# Side-chain replacements in a minibinder modelled against NusB

Target, the transcription antitermination factor NusB from Pseudomonadota: MTTSSTPAKSARRKARELALQGLFEWLLAGTDAGAIEAFLHERYPTIKLDRELFESLLHGCIREAAALDEALQPYLDRPSRELSPVEHALLLLGAYEMRFLPEVPYKVIINEAVDLA

Starting binder, 64 residues: MSSSSRIKNYILKILLLFLYPISGSEEAVNKVIDELEEDLSEEERDDYMDVLDEVREIVAKKQQ

Structure prediction before any mutation:
């Protein structure tokens, strides 16, 4: 029955999980965002998620990746292309939310990124 | 140290450091670190406290 988690919070967490999968695919294969979105929809046709958040994260991270990589670089111990795809996708996702989604508390962004790792 | 734990520590470190240019203040970064620490179990403290302390030191140096 009802627990401590709300349906909207679960839908946003699922959106982040799926966006991470999409970013992972983009980093490995260079597949464009629209094709990734279609692939994920076909694989998970009944998934319940915050679709607007998912689309915003996937397309936003890909669109902003070059700028985010540059902004992150001073804090990395190696070039961004030497990050594992999992590390790279998680950093892009968290950095994007921090820079472009000011309504999301920083603690939440960081906790969600660490939990996904 | 496990691969998952190493990735988690790295993600934690880099995102906290990235918060500094976004917020513009050491105080804002430290507040978020304090909030994260409140939720750590004793086992998690062994995993994360070195990273949190390292971020505090790095941000303090940048603030001077």
């Amino acid at each position: 029955m009802t627990t401590s988690s709300t349906p909207a919070k679960s839908a946003r967490r699922k959106a982040r999980e799926l966006a991470l999968q999409g970013l992972f695919e983009w980093l490995l294969a260079g597949t464009d965002a629209g094709a990734i979105e279609a692939f994920l929809h076909e694989r998970y046709p009944t998934i319940k998620l915050d679709r607007e958040l998912f689309e915003s994260l996937l397309h936003g991270c890909i669109r902003e990746a070059a700028a985010l990589d540059e902004a992150l670089q001073p804090y990395l111990d190696r070039p961004s292309r030497e990050l594992s795809p999992v590390e790279h996708a998680l950093l892009l996702l968290g950095a994007y939310e921090m820079r472009f989604l000011p309504e999301v508390p920083y603690k939440v962004i960081i906790n969600e990124a660490v939990d996904l790792a | 140290m496990s691969s998952s734990s190493r990735i988690k520590n790295y993600i934690l470190k880099i995102l906290l450091l990235f918060l500094y240019p976004i917020s513009g203040s050491e105080e804002a970064v430290n507040k978020v670190i304090d909030e994260l620490e409140e939720d750590l179990s004793e086992e998690e403290r062994d995993d994360y406290m070195d990273v949190l302390d390292e971020v505090r030191e790095i941000v303090a140096k940048k603030q001077q």

The site is a largely helical surface of NusB, where nonpolar residues such as Leu76, Leu90, Leu91, Ile110 and Val114 lie alongside Tyr75, Tyr106 and the charged Asp77, Glu87 and Lys107. The binder lays its first helix across this surface, with its second beside Tyr106 and Lys107. Below, residues numbered above 64 belong to the target and all others to the binder.

Every structure and outcome here is a prediction, and none rests on a binding measurement. Each round modifies the reference, the best design so far, and is compared with it.

## 1. Lys8Met and Ile11Leu

The calculation strongly disfavors this pair. In the first helix, Lys8 hydrogen-bonds to the target backbone at Val114 and Ala117, whereas Met8 has no comparable donor and only rests against Val114. Leu11 keeps Leu90 and Leu91 but loses the contacts Ile11 makes with Glu87 and Ala113. Binder Leu12 also leaves Val114. Either replacement could be responsible, and the starting design remains the reference.

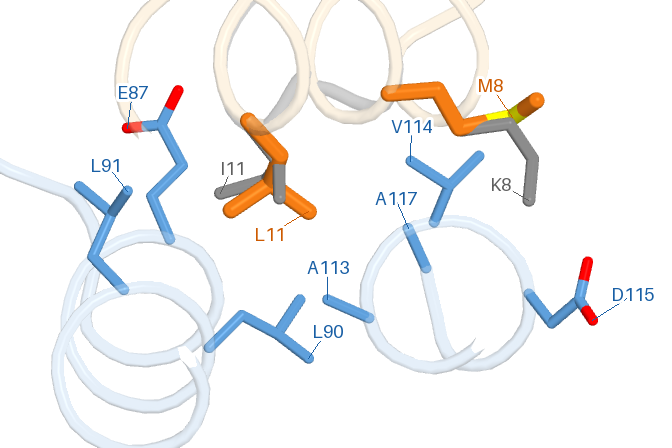
Ile11Leu and Lys8Met near Glu87, Leu90, Leu91, Val114 and Ala117, with old side chains gray, new ones orange and target residues blue. Only one of the repeated predictions is pictured each time, with dashes for its possible hydrogen bonds; the discussion ignores those that don't recur across predictions.

## 2. Ile7Thr, Leu12Met, Pro21Val and Val32Ile

The calculation is indifferent to this set, so the reference stands. Met12, Val21 and Ile32 retain their predecessors' partners, Val114, Tyr75 and Tyr106 respectively, while the smaller Thr7 only grazes Glu87. Elsewhere, Leu15 gains Ile110 and Phe18 exchanges Tyr75 for Arg99. Swapping nonpolar groups of similar size appears to preserve the fit.

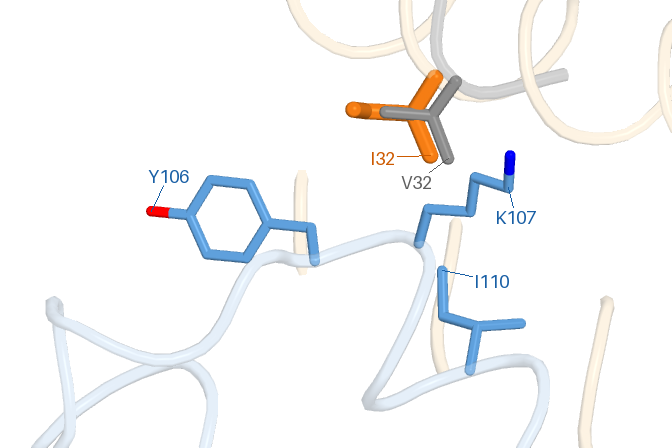
Val32Ile beside target Tyr106, Lys107 and Ile110.

## 3. Leu12Phe, Leu17Ile, Pro21Arg and Asp39Asn

These replacements are heavily disfavored and are dropped. Phe12 adds Ile110 to its Val114 contact, Ile17 stays on Tyr75, and Arg21 gains a hydrogen bond to that tyrosine, which Phe18 no longer touches. Neutral Asn39, however, cannot keep the salt bridge from Asp39 to target Lys107. That loss is a plausible cause, though it is not tested separately.

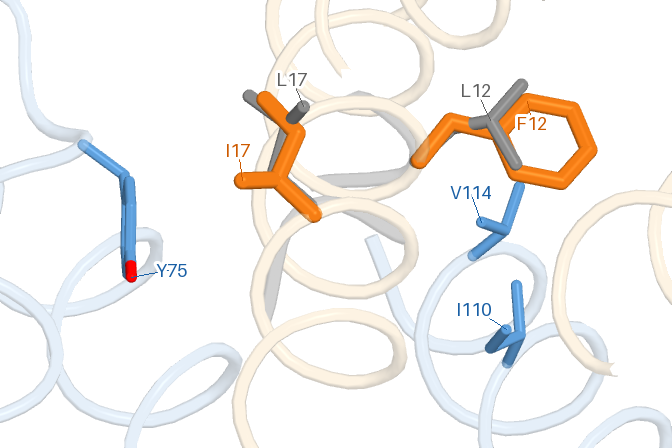
Leu12Phe and Leu17Ile with target Tyr75, Ile110 and Val114.

## 4. Leu16Ser and Glu35Ile

This variant is neither favored nor disfavored, and the reference is unchanged. Ser16 scarcely reaches Ile110, on which Leu16 rests, but binder Leu19 picks up that residue and may compensate. On the second helix, Ile35 lies against Lys107 as Glu35 does, suggesting that this contact does not need a negative charge.

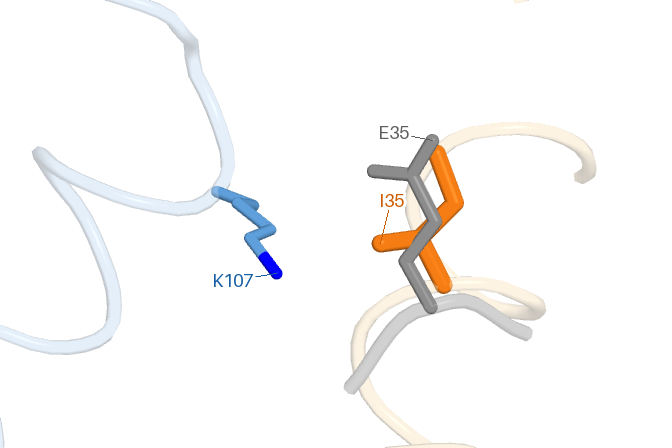
Glu35Ile next to target Lys107.

## 5. Phe18Met and Leu19Ser

The pair is sharply disfavored by the calculation and is discarded. In the reference, the Phe18 ring sits among target Ala71, Leu72, Tyr75 and Ala95, and Leu19 meets Tyr106. The variant cannot be placed reliably, so its contacts are unknown. A flexible chain in place of the ring and a small polar group in place of leucine probably remove too much hydrophobic packing.

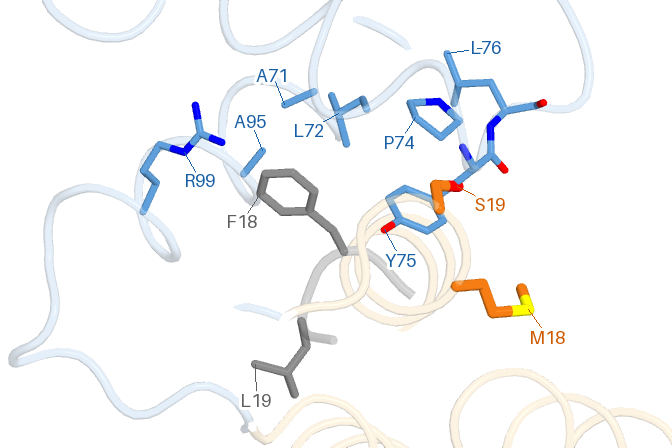
Phe18Met and Leu19Ser, laid onto the earlier design's pose, near target Ala71, Leu72, Tyr75 and Ala95.

## 6. Ser4Lys, Ile11Glu, Leu17Ala and Pro21His

The calculation disfavors this combination by a wide margin, and the reference is kept. No dependable binding geometry emerges. In the reference, Ser4 brushes Ala117, and Leu17 and Pro21 lie on Tyr75. The likeliest culprit is Glu11, which would put a carboxylate against Leu90 and Leu91 and near the like-charged Glu87, although shortening Leu17 may also contribute.

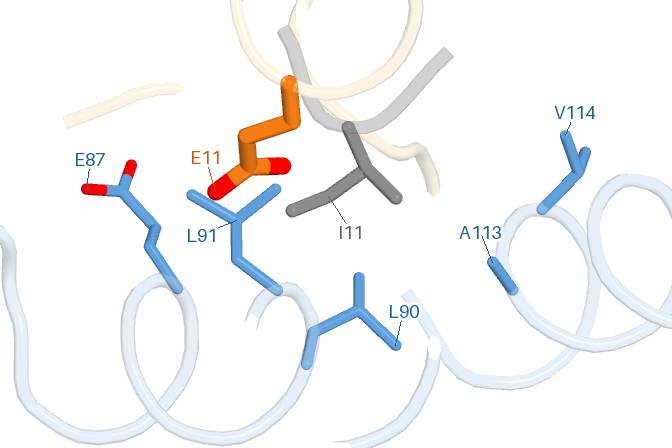
Ile11Glu among target Glu87, Leu90, Leu91, Ala113 and Val114.

## 7. Ile7Phe, Leu17Trp, Leu19Pro and Glu35Tyr

This set is strongly disfavored and is not retained. Its position on the target is uncertain, so the original contacts with Glu87, Tyr75, Tyr106 and Lys107 cannot be followed. Pro19 lacks the backbone amide hydrogen a helix needs and may distort the main binding helix, while the new aromatic rings could crowd the interface.

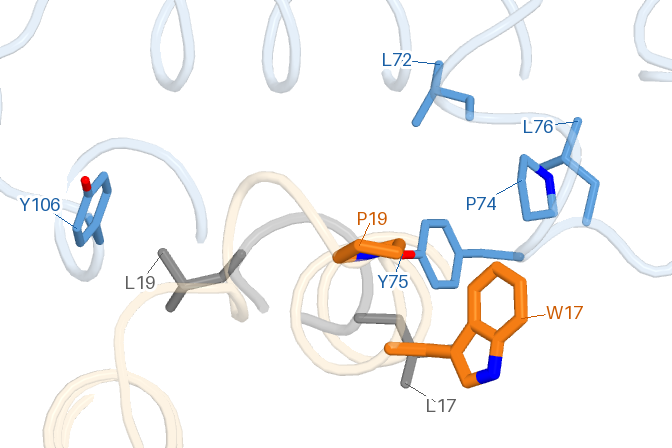
Leu17Trp and Leu19Pro, superposed on the earlier design's pose, with target Leu72, Tyr75, Leu76 and Tyr106.

## 8. Leu16Arg and Val32Met

The calculation weighs heavily against this pair, leaving the reference in place. Leu16 ordinarily touches Ile110 and Val32 touches Tyr106, but the variant has no trustworthy placement. Serine at 16 and isoleucine at 32 are tolerated in earlier rounds, so the trouble may be a long, positive side chain near Ile110 and Lys107, or a poor fit of unbranched Met32.

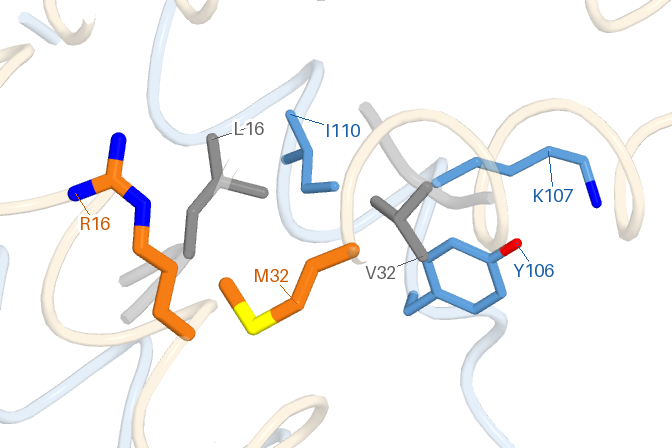
Leu16Arg and Val32Met facing target Tyr106, Lys107 and Ile110.

## 9. Ile7His and Leu17Phe

The variant is strongly disfavored and is set aside. His7 keeps the Glu87 contact and adds a hydrogen bond to it, while Phe17 stays on Tyr75, so the contacts do not explain the result. Every variant that replaces Leu17 has fared badly, though always with other changes present.

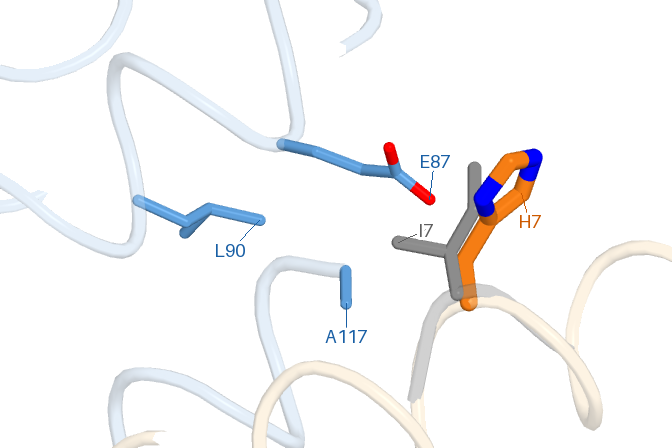
Ile7His near target Glu87, Leu90 and Ala117.

## 10. Pro21His and Ala28Ile

This pair is favored by the calculation, and both replacements enter the reference. His21 keeps the packing of Pro21 on Tyr75 and adds a hydrogen bond, although Phe18 loses that tyrosine. On the second helix, Ala28 has no stable partner, whereas the larger Ile28 reaches Tyr106. The added nonpolar contact and the removal of a helical proline may both help. His21 also appears in the disfavored round 6, so it does not guarantee a gain.

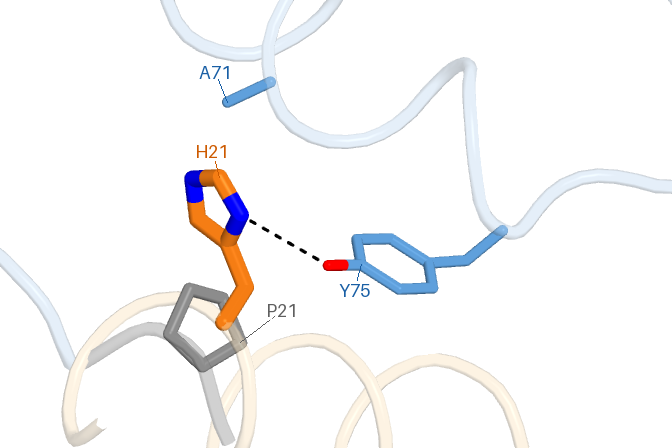
Pro21His beside target Ala71 and Tyr75.

## 11. Tyr10Phe and Ser23Thr

The calculation shows no clear preference, and neither replacement is carried forward. Without its hydroxyl, Phe10 gives up the hydrogen bonds from Tyr10 to the side chain and backbone of target Asp77. It keeps Leu83 and gains Glu87 and Leu91, while Thr23 reaches Tyr106, which Ser23 does not. The new packing may offset the lost polar bonds.

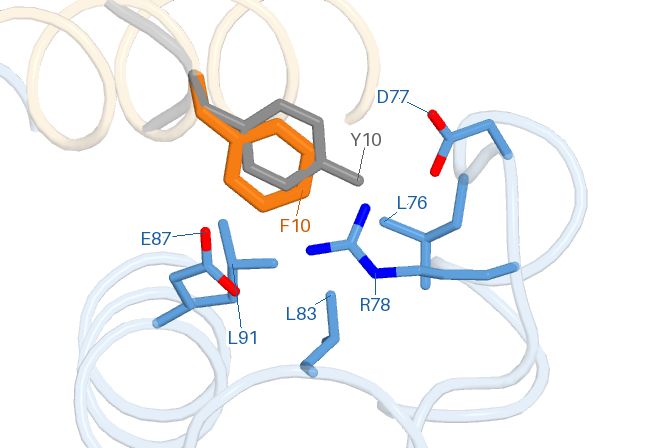
Tyr10Phe with target Leu76, Asp77, Leu83, Glu87 and Leu91.

## 12. Tyr10Phe, Ile14Met, Ile22Glu and Leu40Met

The calculation favors this set, which becomes the reference. Phe10 again leaves Asp77, now settling against Leu76, Leu83, Glu87 and Leu91. Met14 keeps the Leu76 and Leu91 contacts of Ile14 and extends to Tyr75. Glu22 trades the packing of Ile22 on Met98 for a salt bridge with Arg99, and loop position 40 stays off the target. Meanwhile Ile7 gains Ala117, Leu15 gains Ile110, and His21 gains Ala71 but loses its hydrogen bond.

Since Phe10 brings no net gain in round 11, the charge pairing and the reach of Met14 are attractive explanations, but neither is isolated.

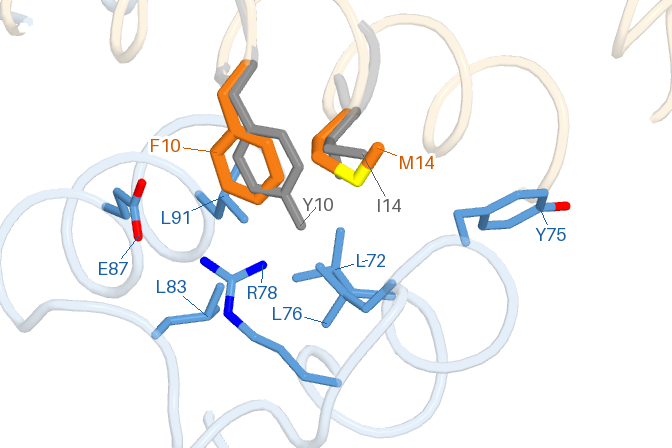
Tyr10Phe and Ile14Met near target Tyr75, Leu76, Leu83, Glu87 and Leu91.

## 13. Leu15Phe and Leu36Tyr

The pair is markedly disfavored and is dropped. Phe15 keeps Leu91, Gly94 and Ile110 and adds Ala95, Met98 and Ala113. Tyr36 abandons Lys107 and Ile110, the partners of Leu36, for Asn111. The ring at 15 may overfill its space despite touching more residues, or the lost second-helix packing may dominate.

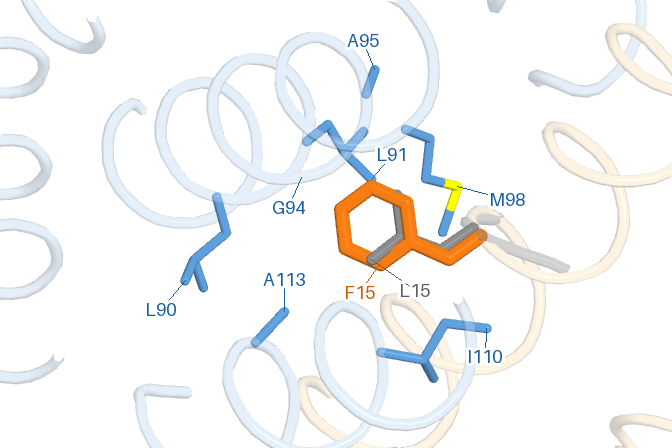
Leu15Phe among target Leu91, Gly94, Ala95, Met98, Ile110 and Ala113.

## 14. Ser2Thr, Ser3Gly, Ile7Met and Tyr48Ser

The calculation rates this variant about level with the reference, which is retained. Positions 2 and 3 have no lasting target contact before or after, and Ser48, in the third helix, loses only a glancing touch on Val114. Met7 adds Val86 and Glu87 to its Ala117 contact, and Glu22 packs against Arg99. These mostly peripheral changes appear to matter little together.

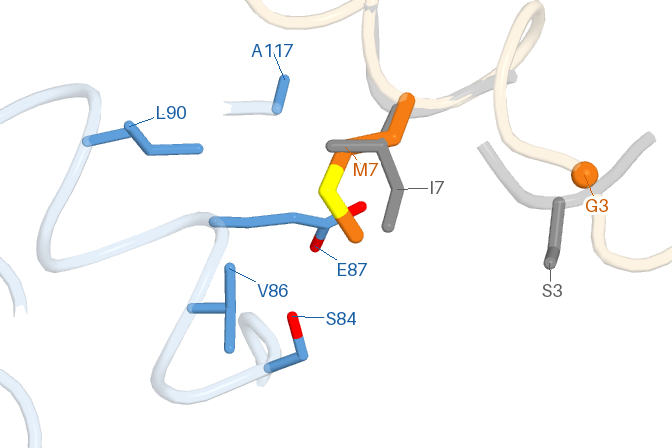
Ile7Met and Ser3Gly with target Val86, Glu87, Leu90 and Ala117.

## 15. Ser4Val, Lys8Ala, Phe18Met and Leu36Trp

These replacements are disfavored by a large margin and are not adopted. Val4, like Ser4, only skims Ala117. Ala8 loses the backbone hydrogen bonds to Val114 and Ala117, and Ile7 also leaves Ala117. Met18 keeps most partners of Phe18 but not Leu68, while Trp36 moves from Lys107 and Ile110 to Asn111 and Val114. The losses at 8 and 36 echo rounds 1 and 13, and evidently outweigh new packing of Leu15 on Met98 and Glu22 on Arg99.

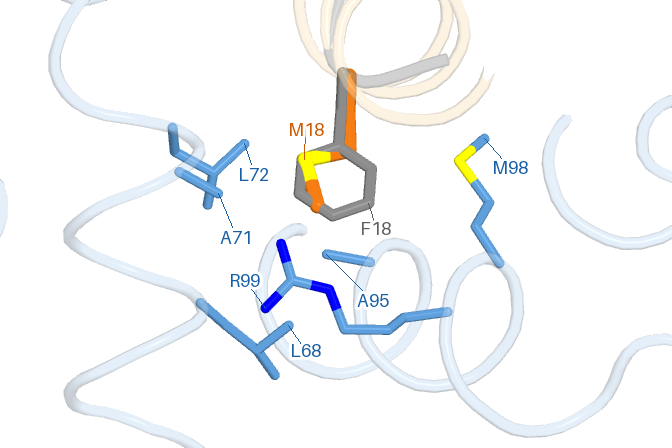
Phe18Met amid target Leu68, Ala71, Leu72, Ala95 and Met98.

## 16. Ser23Thr and Leu52Arg

The calculation disfavors this pair, and the reference stands. Thr23 makes only a faint new contact with Tyr106, and neither residue at 52 engages the target. Glu22 packs against Arg99, but Ile7 loses Ala117 and binder Lys62 loses Tyr75. Because Thr23 is tolerated in round 11, Arg52 is the likelier cause, perhaps by unsettling the packing of the third helix.

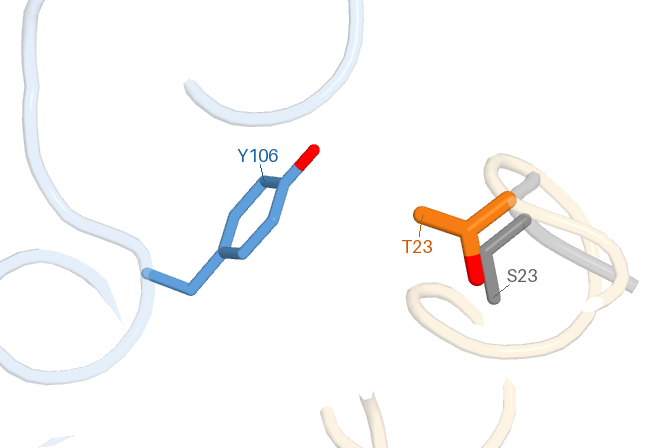
Ser23Thr beside target Tyr106.

## The resulting design and what the target wants

The best design is that of round 12, which is favored over the start and has a confidently predicted interface. It carries Tyr10Phe, Ile14Met, Pro21His, Ile22Glu, Ala28Ile and Leu40Met.

Final binder: MSSSSRIKNFILKMLLLFLYHESGSEEIVNKVIDELEEDMSEEERDDYMDVLDEVREIVAKKQQ

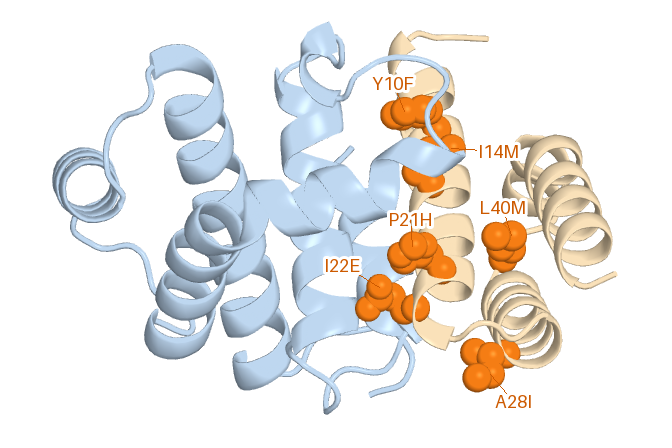
The final complex, with the target pale blue, the binder pale orange and side chains that differ from the start as orange spheres.

The predictions favor a hydrophobic face on the first helix. Phe10, Ile11, Met14 and Leu15 surround target Leu91, Phe18 sits among Leu68, Ala71, Leu72, Ala95 and Met98, and Leu17 and His21 meet Tyr75. Medium-sized aliphatic residues suit positions 19, 28 and 32 against Tyr106, and position 36 against Lys107 and Ile110. Around this core, the favored design places Lys8 on the target backbone at Val114 and Ala117, and acidic Glu22 and Asp39 opposite Arg99 and Lys107.

Positions 7 and 35 accept some variation. The calculation disfavors variants with a charge at 11 or 16, serine or proline at 19, aromatic rings at 15 or 36, or arginine at 52, as well as those that give up Lys8, Leu17, Phe18 or Asp39. Because replacements are always tested together, these preferences are inferences, and extra contacts alone are no assurance of better predicted binding.